User: The target is a CopG family transcriptional regulator from Paraburkholderia.

Target sequence: MDRIFMTREEAIRILIEAHESVSGRTAATLIRSSADRSARLEALDRLLLDVRAGRVDEFRTWPEDSTCVSITD

Starting minibinder: MSEEERYERERERLRIAFSNAMRKASRLSPEEKRELIRLKLEFQYFAGSPNAEGLVRRASRIFEKLGIEELEEFWRRYAQ

Predicted structure:
Amino acid sequence: MDRIFMTREEAIRILIEAHESVSGRTAATLIRSSADRSARLEALDRLLLDVRAGRVDEFRTWPEDSTCVSITD
Amino acid sequence: MSEEERYERERERLRIAFSNAMRKASRLSPEEKRELIRLKLEFQYFAGSPNAEGLVRRASRIFEKLGIEELEEFWRRYAQ
Repeated sequence: MDRIFMTREEAIRILIEAHESVSGRTAATLIRSSADRSARLEALDRLLLDVRAGRVDEFRTWPEDSTCVSITD
Repeated sequence: MSEEERYERERERLRIAFSNAMRKASRLSPEEKRELIRLKLEFQYFAGSPNAEGLVRRASRIFEKLGIEELEEFWRRYAQ
């Protein structure tokens, strides 16, 4: 319940796919604020880099969420 | 009501729906869990309207499977 386990490669793939989807939508979508868009994309980029570099071994999809993704190889 | 209020209301309903789905995620297959996580990340980092057709349509299948009712009108419309 508290953790969803996956490999680093799986986590990277999920993050890459999410980034690509958000970037594509940002280009073609209803945008509330360009500053908000840039901040959200930058945060996703930073998370992806941290996971690739091994600096992050778990992350939450939502700050108040009790469930997190935990990387195990 | 203003467009900003409508946007905030719709985004909050999606946030609640994803939160409820994550609490029930143990009922999903590994592949479904990964898809739910990906969709939640897309929602979290998506800066546009919560009515973005593609995101809601993909999430609605999981929401329906888990009995998530917070967006019944929205995901029924997009579940085609």

Reply: All structures and binding effects here are computed estimates, not measurements.

User: Does K40S/N51D give better affinity than the starting design?

Reply: Yes, predicted affinity improves, making this the baseline. Binder S40 gives up lysine's salt bridge to target D65 but hydrogen-bonds to W62 as well as T61. Binder loop residue D51 only grazes target R25. Either edit could be responsible.

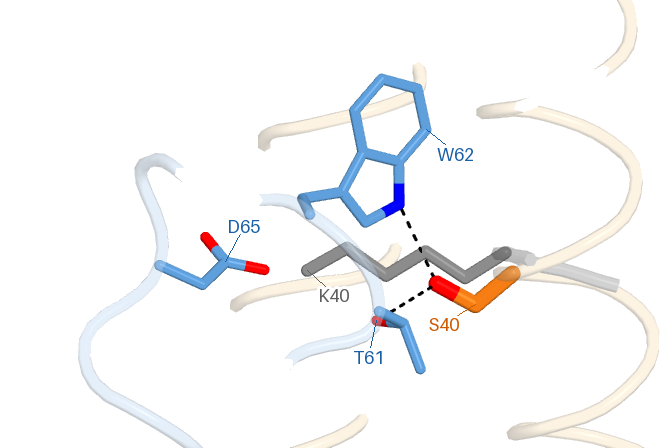
K40S beside target T61, W62 and D65, with the old side chain gray, the new one orange and target residues blue. Here and below, any dashes link polar atoms that lie close in one sampled model; the text counts only contacts that most of the models share.

User: Should I expect K33M/E42Q to boost binding?

Reply: No, expect a decline. Both positions on binder helix 2 keep their target contacts, 33 with I4 and 42 with A18 and S21. Losing the charges may matter, but the contacts don't explain it.

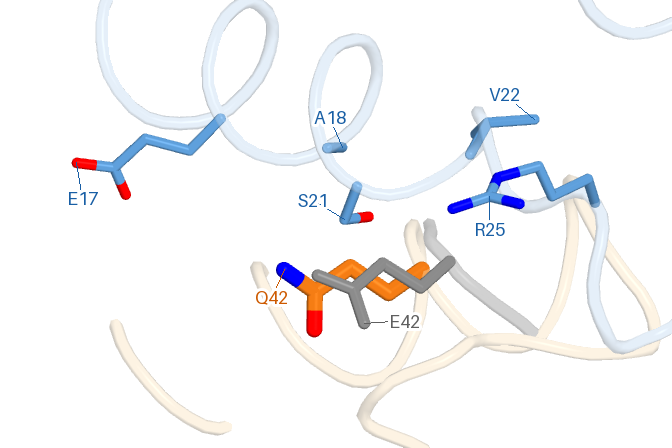
E42Q near target E17, A18, S21, V22 and R25.

User: Should R15H/R34K bind worse than the baseline?

Reply: No, it is predicted to bind about the same, so the baseline stays. Binder H15 keeps target W62 but loses E64, while binder K34, still positive, preserves the salt bridge to target E10.

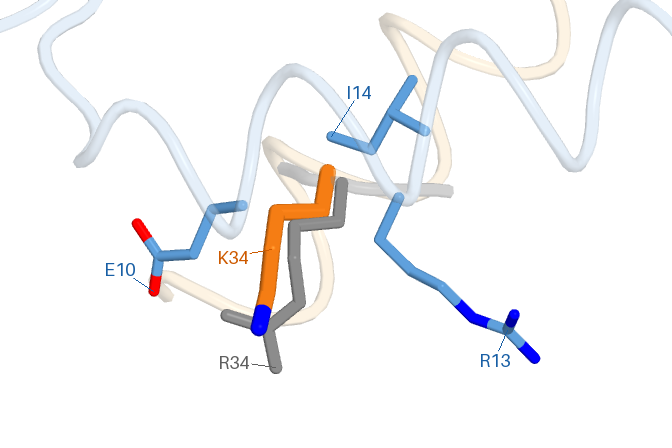
R34K with target E10, R13 and I14.

User: Would L41E/F46I hurt binding?

Reply: Yes, it's predicted to hurt badly. Binder L41 normally rests against target A18 and T61, and binder F46 against target R25. The variant cannot be placed reliably, so a penalty for burying glutamate's charge is only an inference.

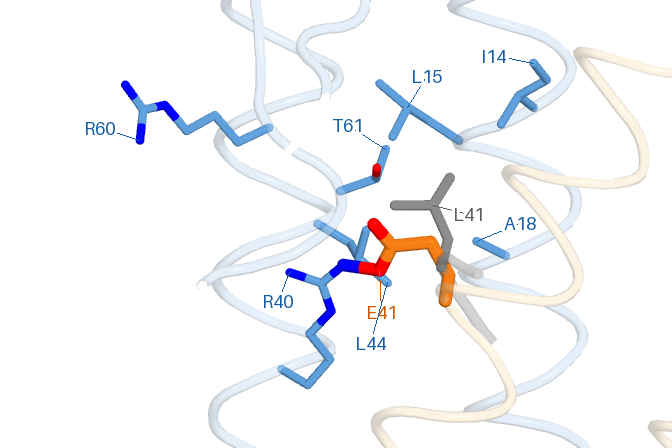
L41E among target I14, L15, A18, L44 and T61.

User: Does R11E/Q44F improve on the baseline's affinity?

Reply: No, predicted affinity is about equal, and neither edit is kept. Binder E11 swaps repulsion near target R40 for a salt bridge to R32, and binder F44 spreads across target R40, W62 and P63. Lost hydrogen bonds to target T61 and D65 may offset those gains.

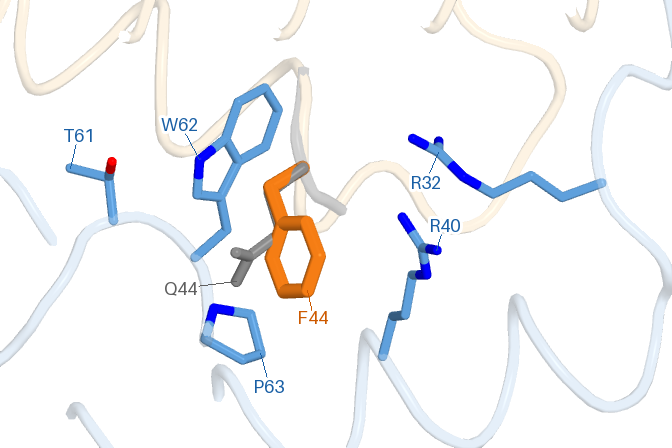
Q44F near target R40, T61, W62 and P63.

User: Should I expect a boost from L41R/E42D?

Reply: No, expect a steep decline. No dependable pose emerges. Binder position 41 again takes a charge at a packed site, and the shorter D42 might miss the hydrogen bond to target S21.

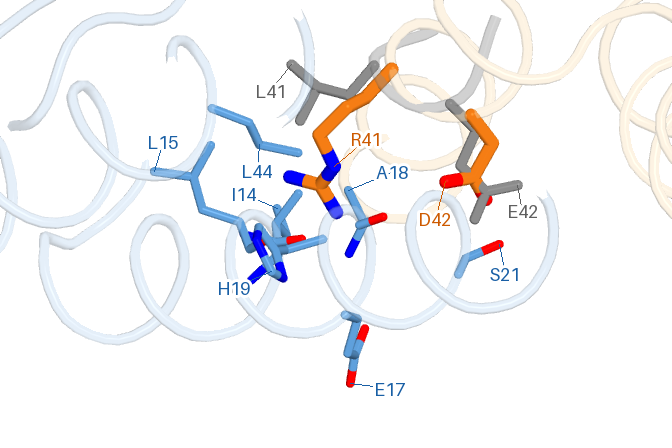
L41R/E42D laid onto the earlier design's pose, near target L15, A18, S21 and L44.

User: Is E3K/L41I likely to bind worse than the baseline?

Reply: No, about the same is predicted, and the baseline stands. Binder position 3 has no lasting target contact either way. Binder I41 retains target A18 and T61 and adds L44, suggesting the site accepts another hydrophobic side chain of similar size.

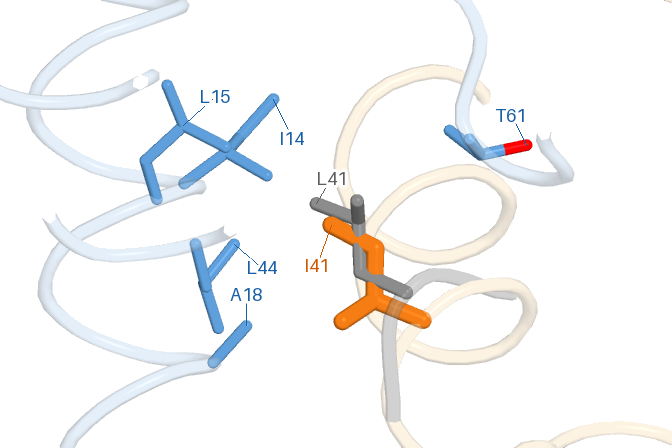
L41I among target I14, L15, A18, L44 and T61.

User: Would I37L/G48W hurt how the binder sticks?

Reply: Yes, it's predicted to hurt. Binder L37 keeps target V69 but trades I4 for M6 and I14. Binder W48 reaches target R40, while binder S19 loses its hydrogen bond to target D65. Altered packing or the loss of a flexible loop glycine could be the cost.

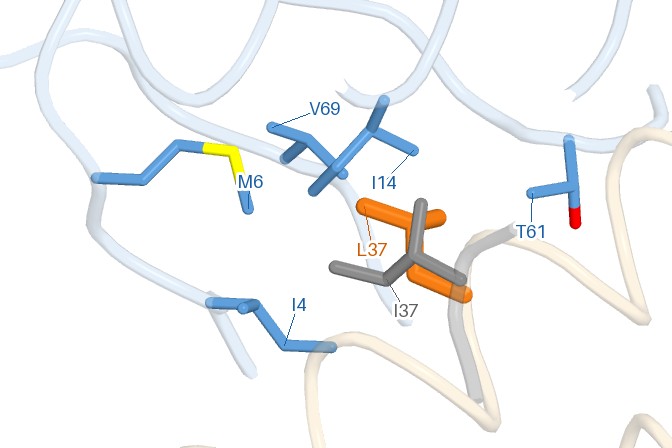
I37L with target I4, M6, I14 and V69.

User: Does R23K/Y45R give better affinity?

Reply: No, predicted affinity is poorer. Binder Y45 lies against target V22, R40 and L44, whereas R45 only brushes target L30 and I31 in a shifted pose. Binder position 23 stays peripheral, so losing the aromatic packing seems the likelier cause.

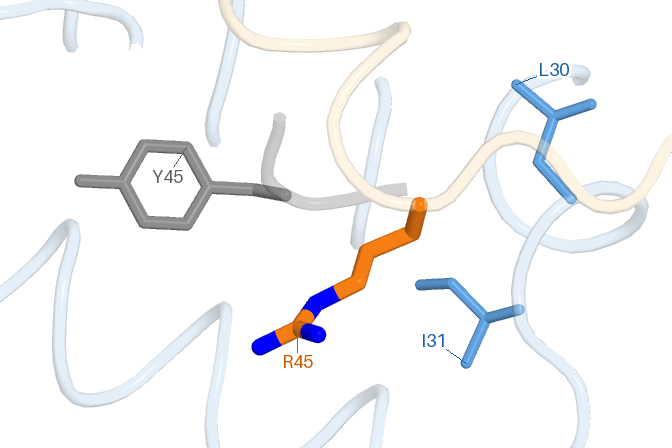
Y45R near target L30 and I31, with the old binder laid onto the new pose.

User: Should I expect S19R/S40I to strengthen binding?

Reply: No, expect it to weaken. Binder R19 trades a hydrogen bond to target D65 for a salt bridge to E64. Binder I40 touches target T61 and W62 without serine's hydrogen bonds. The new contacts apparently don't repay those lost.

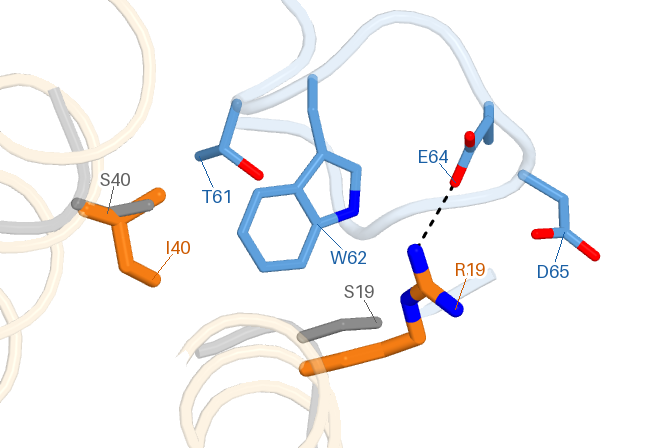
S19R/S40I with target T61, W62, E64 and D65.

User: Should the S40F/F46S variant bind worse?

Reply: No, it is predicted to bind better and becomes the baseline. Binder F40 also forgoes serine's hydrogen bonds, but its flat ring may suit target T61 and W62 better than branched isoleucine. Binder S46 drops the packing against target R25 and only skims V22 and R40. Removing that loop ring could contribute too.

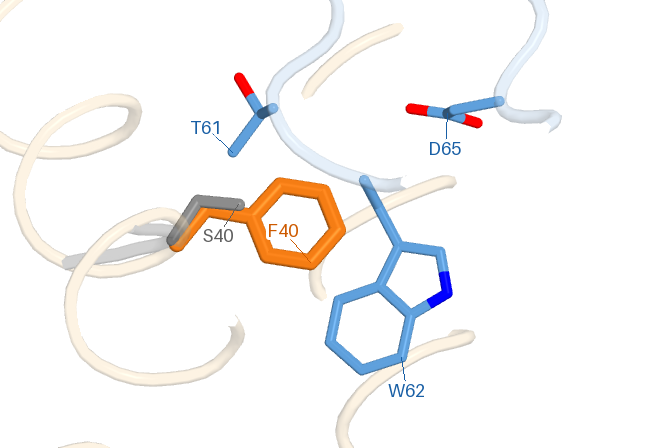
S40F beside target T61, W62 and D65.

User: Would R15L/E53D harm binding?

Reply: Yes, it's predicted to. Binder L15 still meets target W62, and binder position 53, in helix 3, has no stable contact before or after. The hydrogen bond from binder S19 to target D65 disappears, a possible indirect cost.

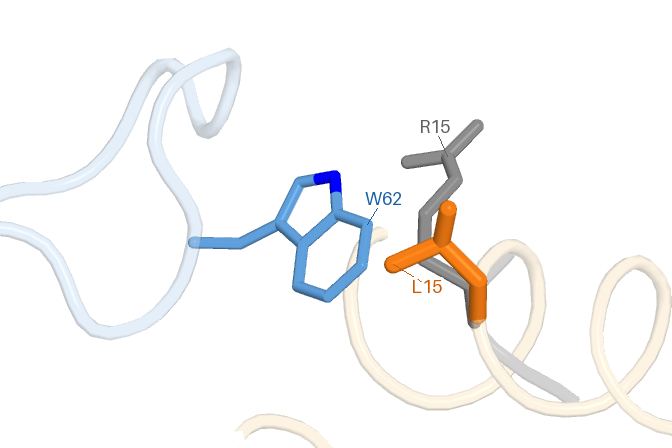
R15L beside target W62.

User: Does R38L/Q44R raise affinity over the baseline?

Reply: Yes, predicted affinity rises, and both edits carry forward. Binder L38 loses a salt bridge to target E17 but adds hydrophobic contact with I14. Binder R44 keeps glutamine's contacts and adds hydrogen bonds to the backbone of target R60 and T61, which suits a long side chain rich in donors. Either or both may help.

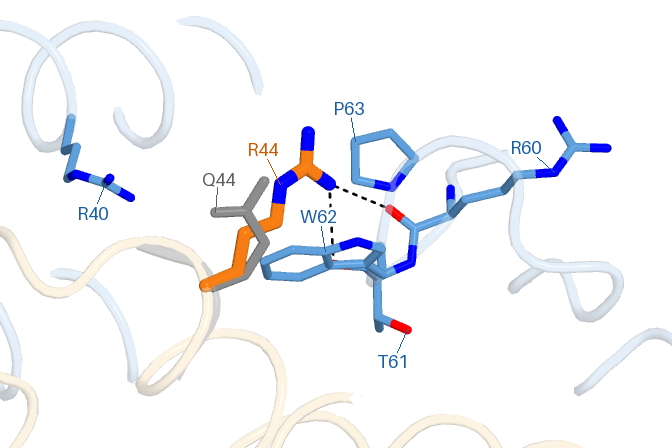
Q44R with target R40, R60, T61, W62 and P63.

User: Should I expect S19E/F40W to boost binding?

Reply: No, expect a large decline. Binder E19 loses the hydrogen bond to target D65 and may be repelled by that acid. Binder W40 reaches target R60, but its bulk may disturb its neighbours: binder L41 and R44 lose packing against target T61 and P63, respectively.

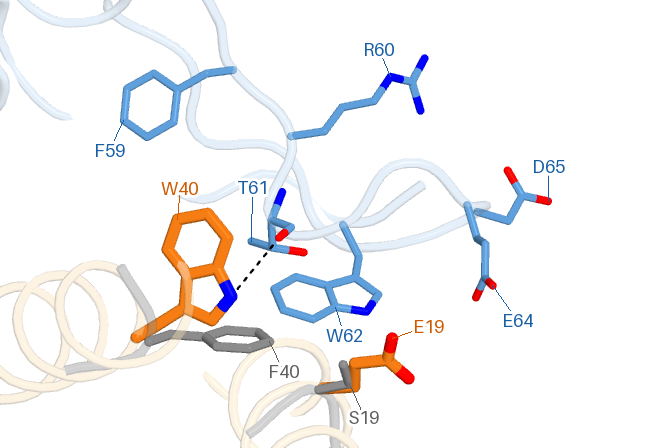
S19E/F40W near target R60, T61, W62, E64 and D65.

User: Should I37V/R44M bind worse than the baseline?

Reply: Yes, far worse in the prediction. Binder V37 still touches target I4 and V69, but binder M44 cannot make arginine's hydrogen bonds to the target backbone at R60 and T61. That plausibly matters, though binder S19, M22 and F43 also lose contacts.

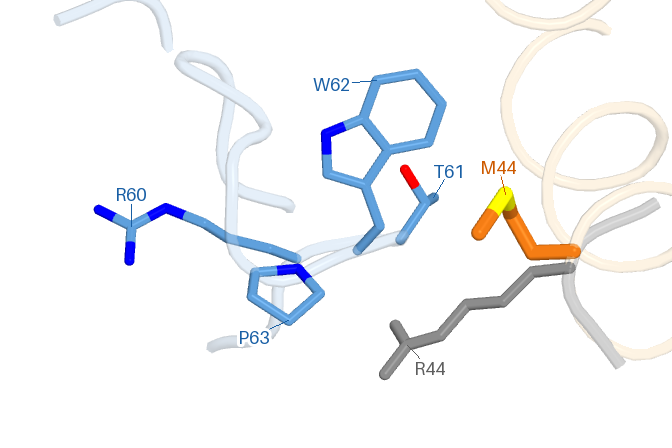
R44M with target R60, T61, W62 and P63.

User: Would R23S/Y45I weaken the binder's hold?

Reply: Yes, weaker binding is predicted. Binder position 23 remains marginal. Binder I45 keeps target L44 and gains neighbours including A18 and V22, but loses A43, while binder M22 leaves target T61. Tyrosine's shape may matter more than touching extra residues.

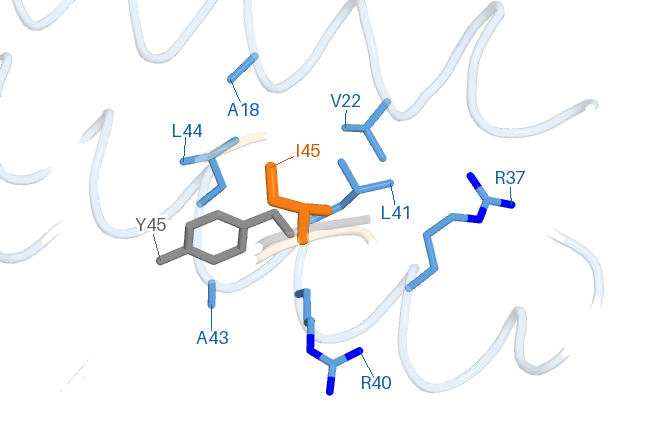
Y45I among target A18, V22, R40, A43 and L44.

User: Does M22I/L38I give better affinity?

Reply: No, predicted affinity is much poorer. Binder I22 loses target T61, binder I38 loses target A18, and binder A25 and K33 both leave target I4. Isoleucine branches close to the backbone, which may limit its reach and fit these helices poorly.

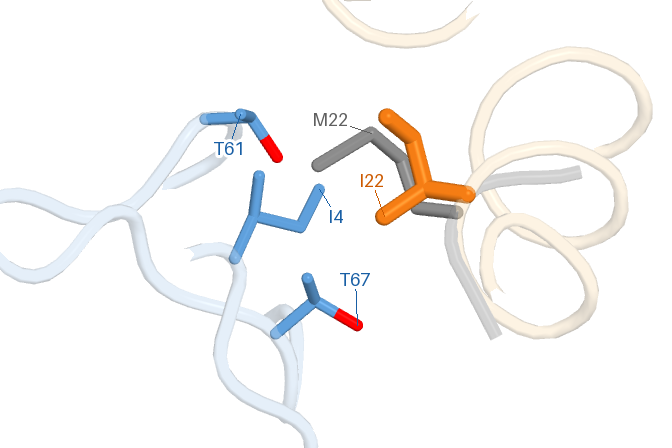
M22I with target I4, T61 and T67.

User: Which design is best overall?

Reply: The R38L/K40F/Q44R/F46S/N51D design, which has a confidently modelled interface and is predicted to bind far better than the start.

Final sequence: MSEEERYERERERLRIAFSNAMRKASRLSPEEKRELILLFLEFRYSAGSPDAEGLVRRASRIFEKLGIEELEEFWRRYAQ

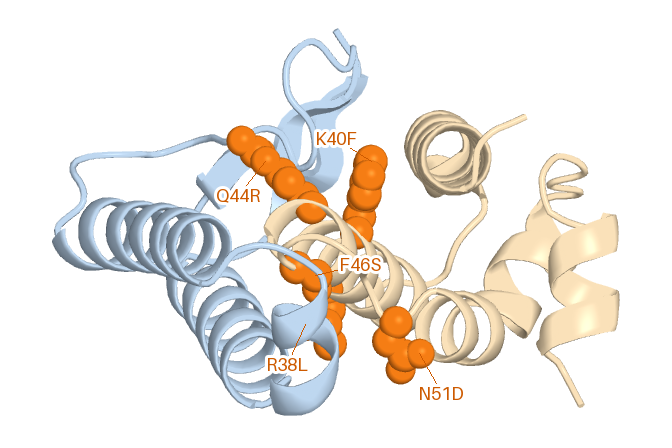
The final complex, with the target pale blue, the binder pale orange and side chains that differ from the start as orange spheres.

User: What does this target want from a binder?

Reply: The edits come in pairs, so individual preferences are inferred. The predictions favor a largely hydrophobic face on binder helix 2: I37 against target I4 and V69, L38 against target I14 and A18, F40 against target T61 and W62, leucine or isoleucine at 41 against target A18 and T61, and Y45 against target A43 and L44. From helix 1, the long, flexible M22 spans target I4, T61 and T67.

They also favor well-placed polar groups: binder R44 bonding to the target backbone at R60 and T61, a small binder S19 to target D65, binder E42 to target S21, and a positive charge at binder 34 for target E10.

On the binder, they argue against charge at 41, larger charged residues at 19, tryptophan at 40, methionine at 44, isoleucine at 22 together with 38, and removing the ring at 45. An added salt bridge or a bulkier side chain is no guarantee of better predicted binding when existing hydrogen bonds or packing are lost.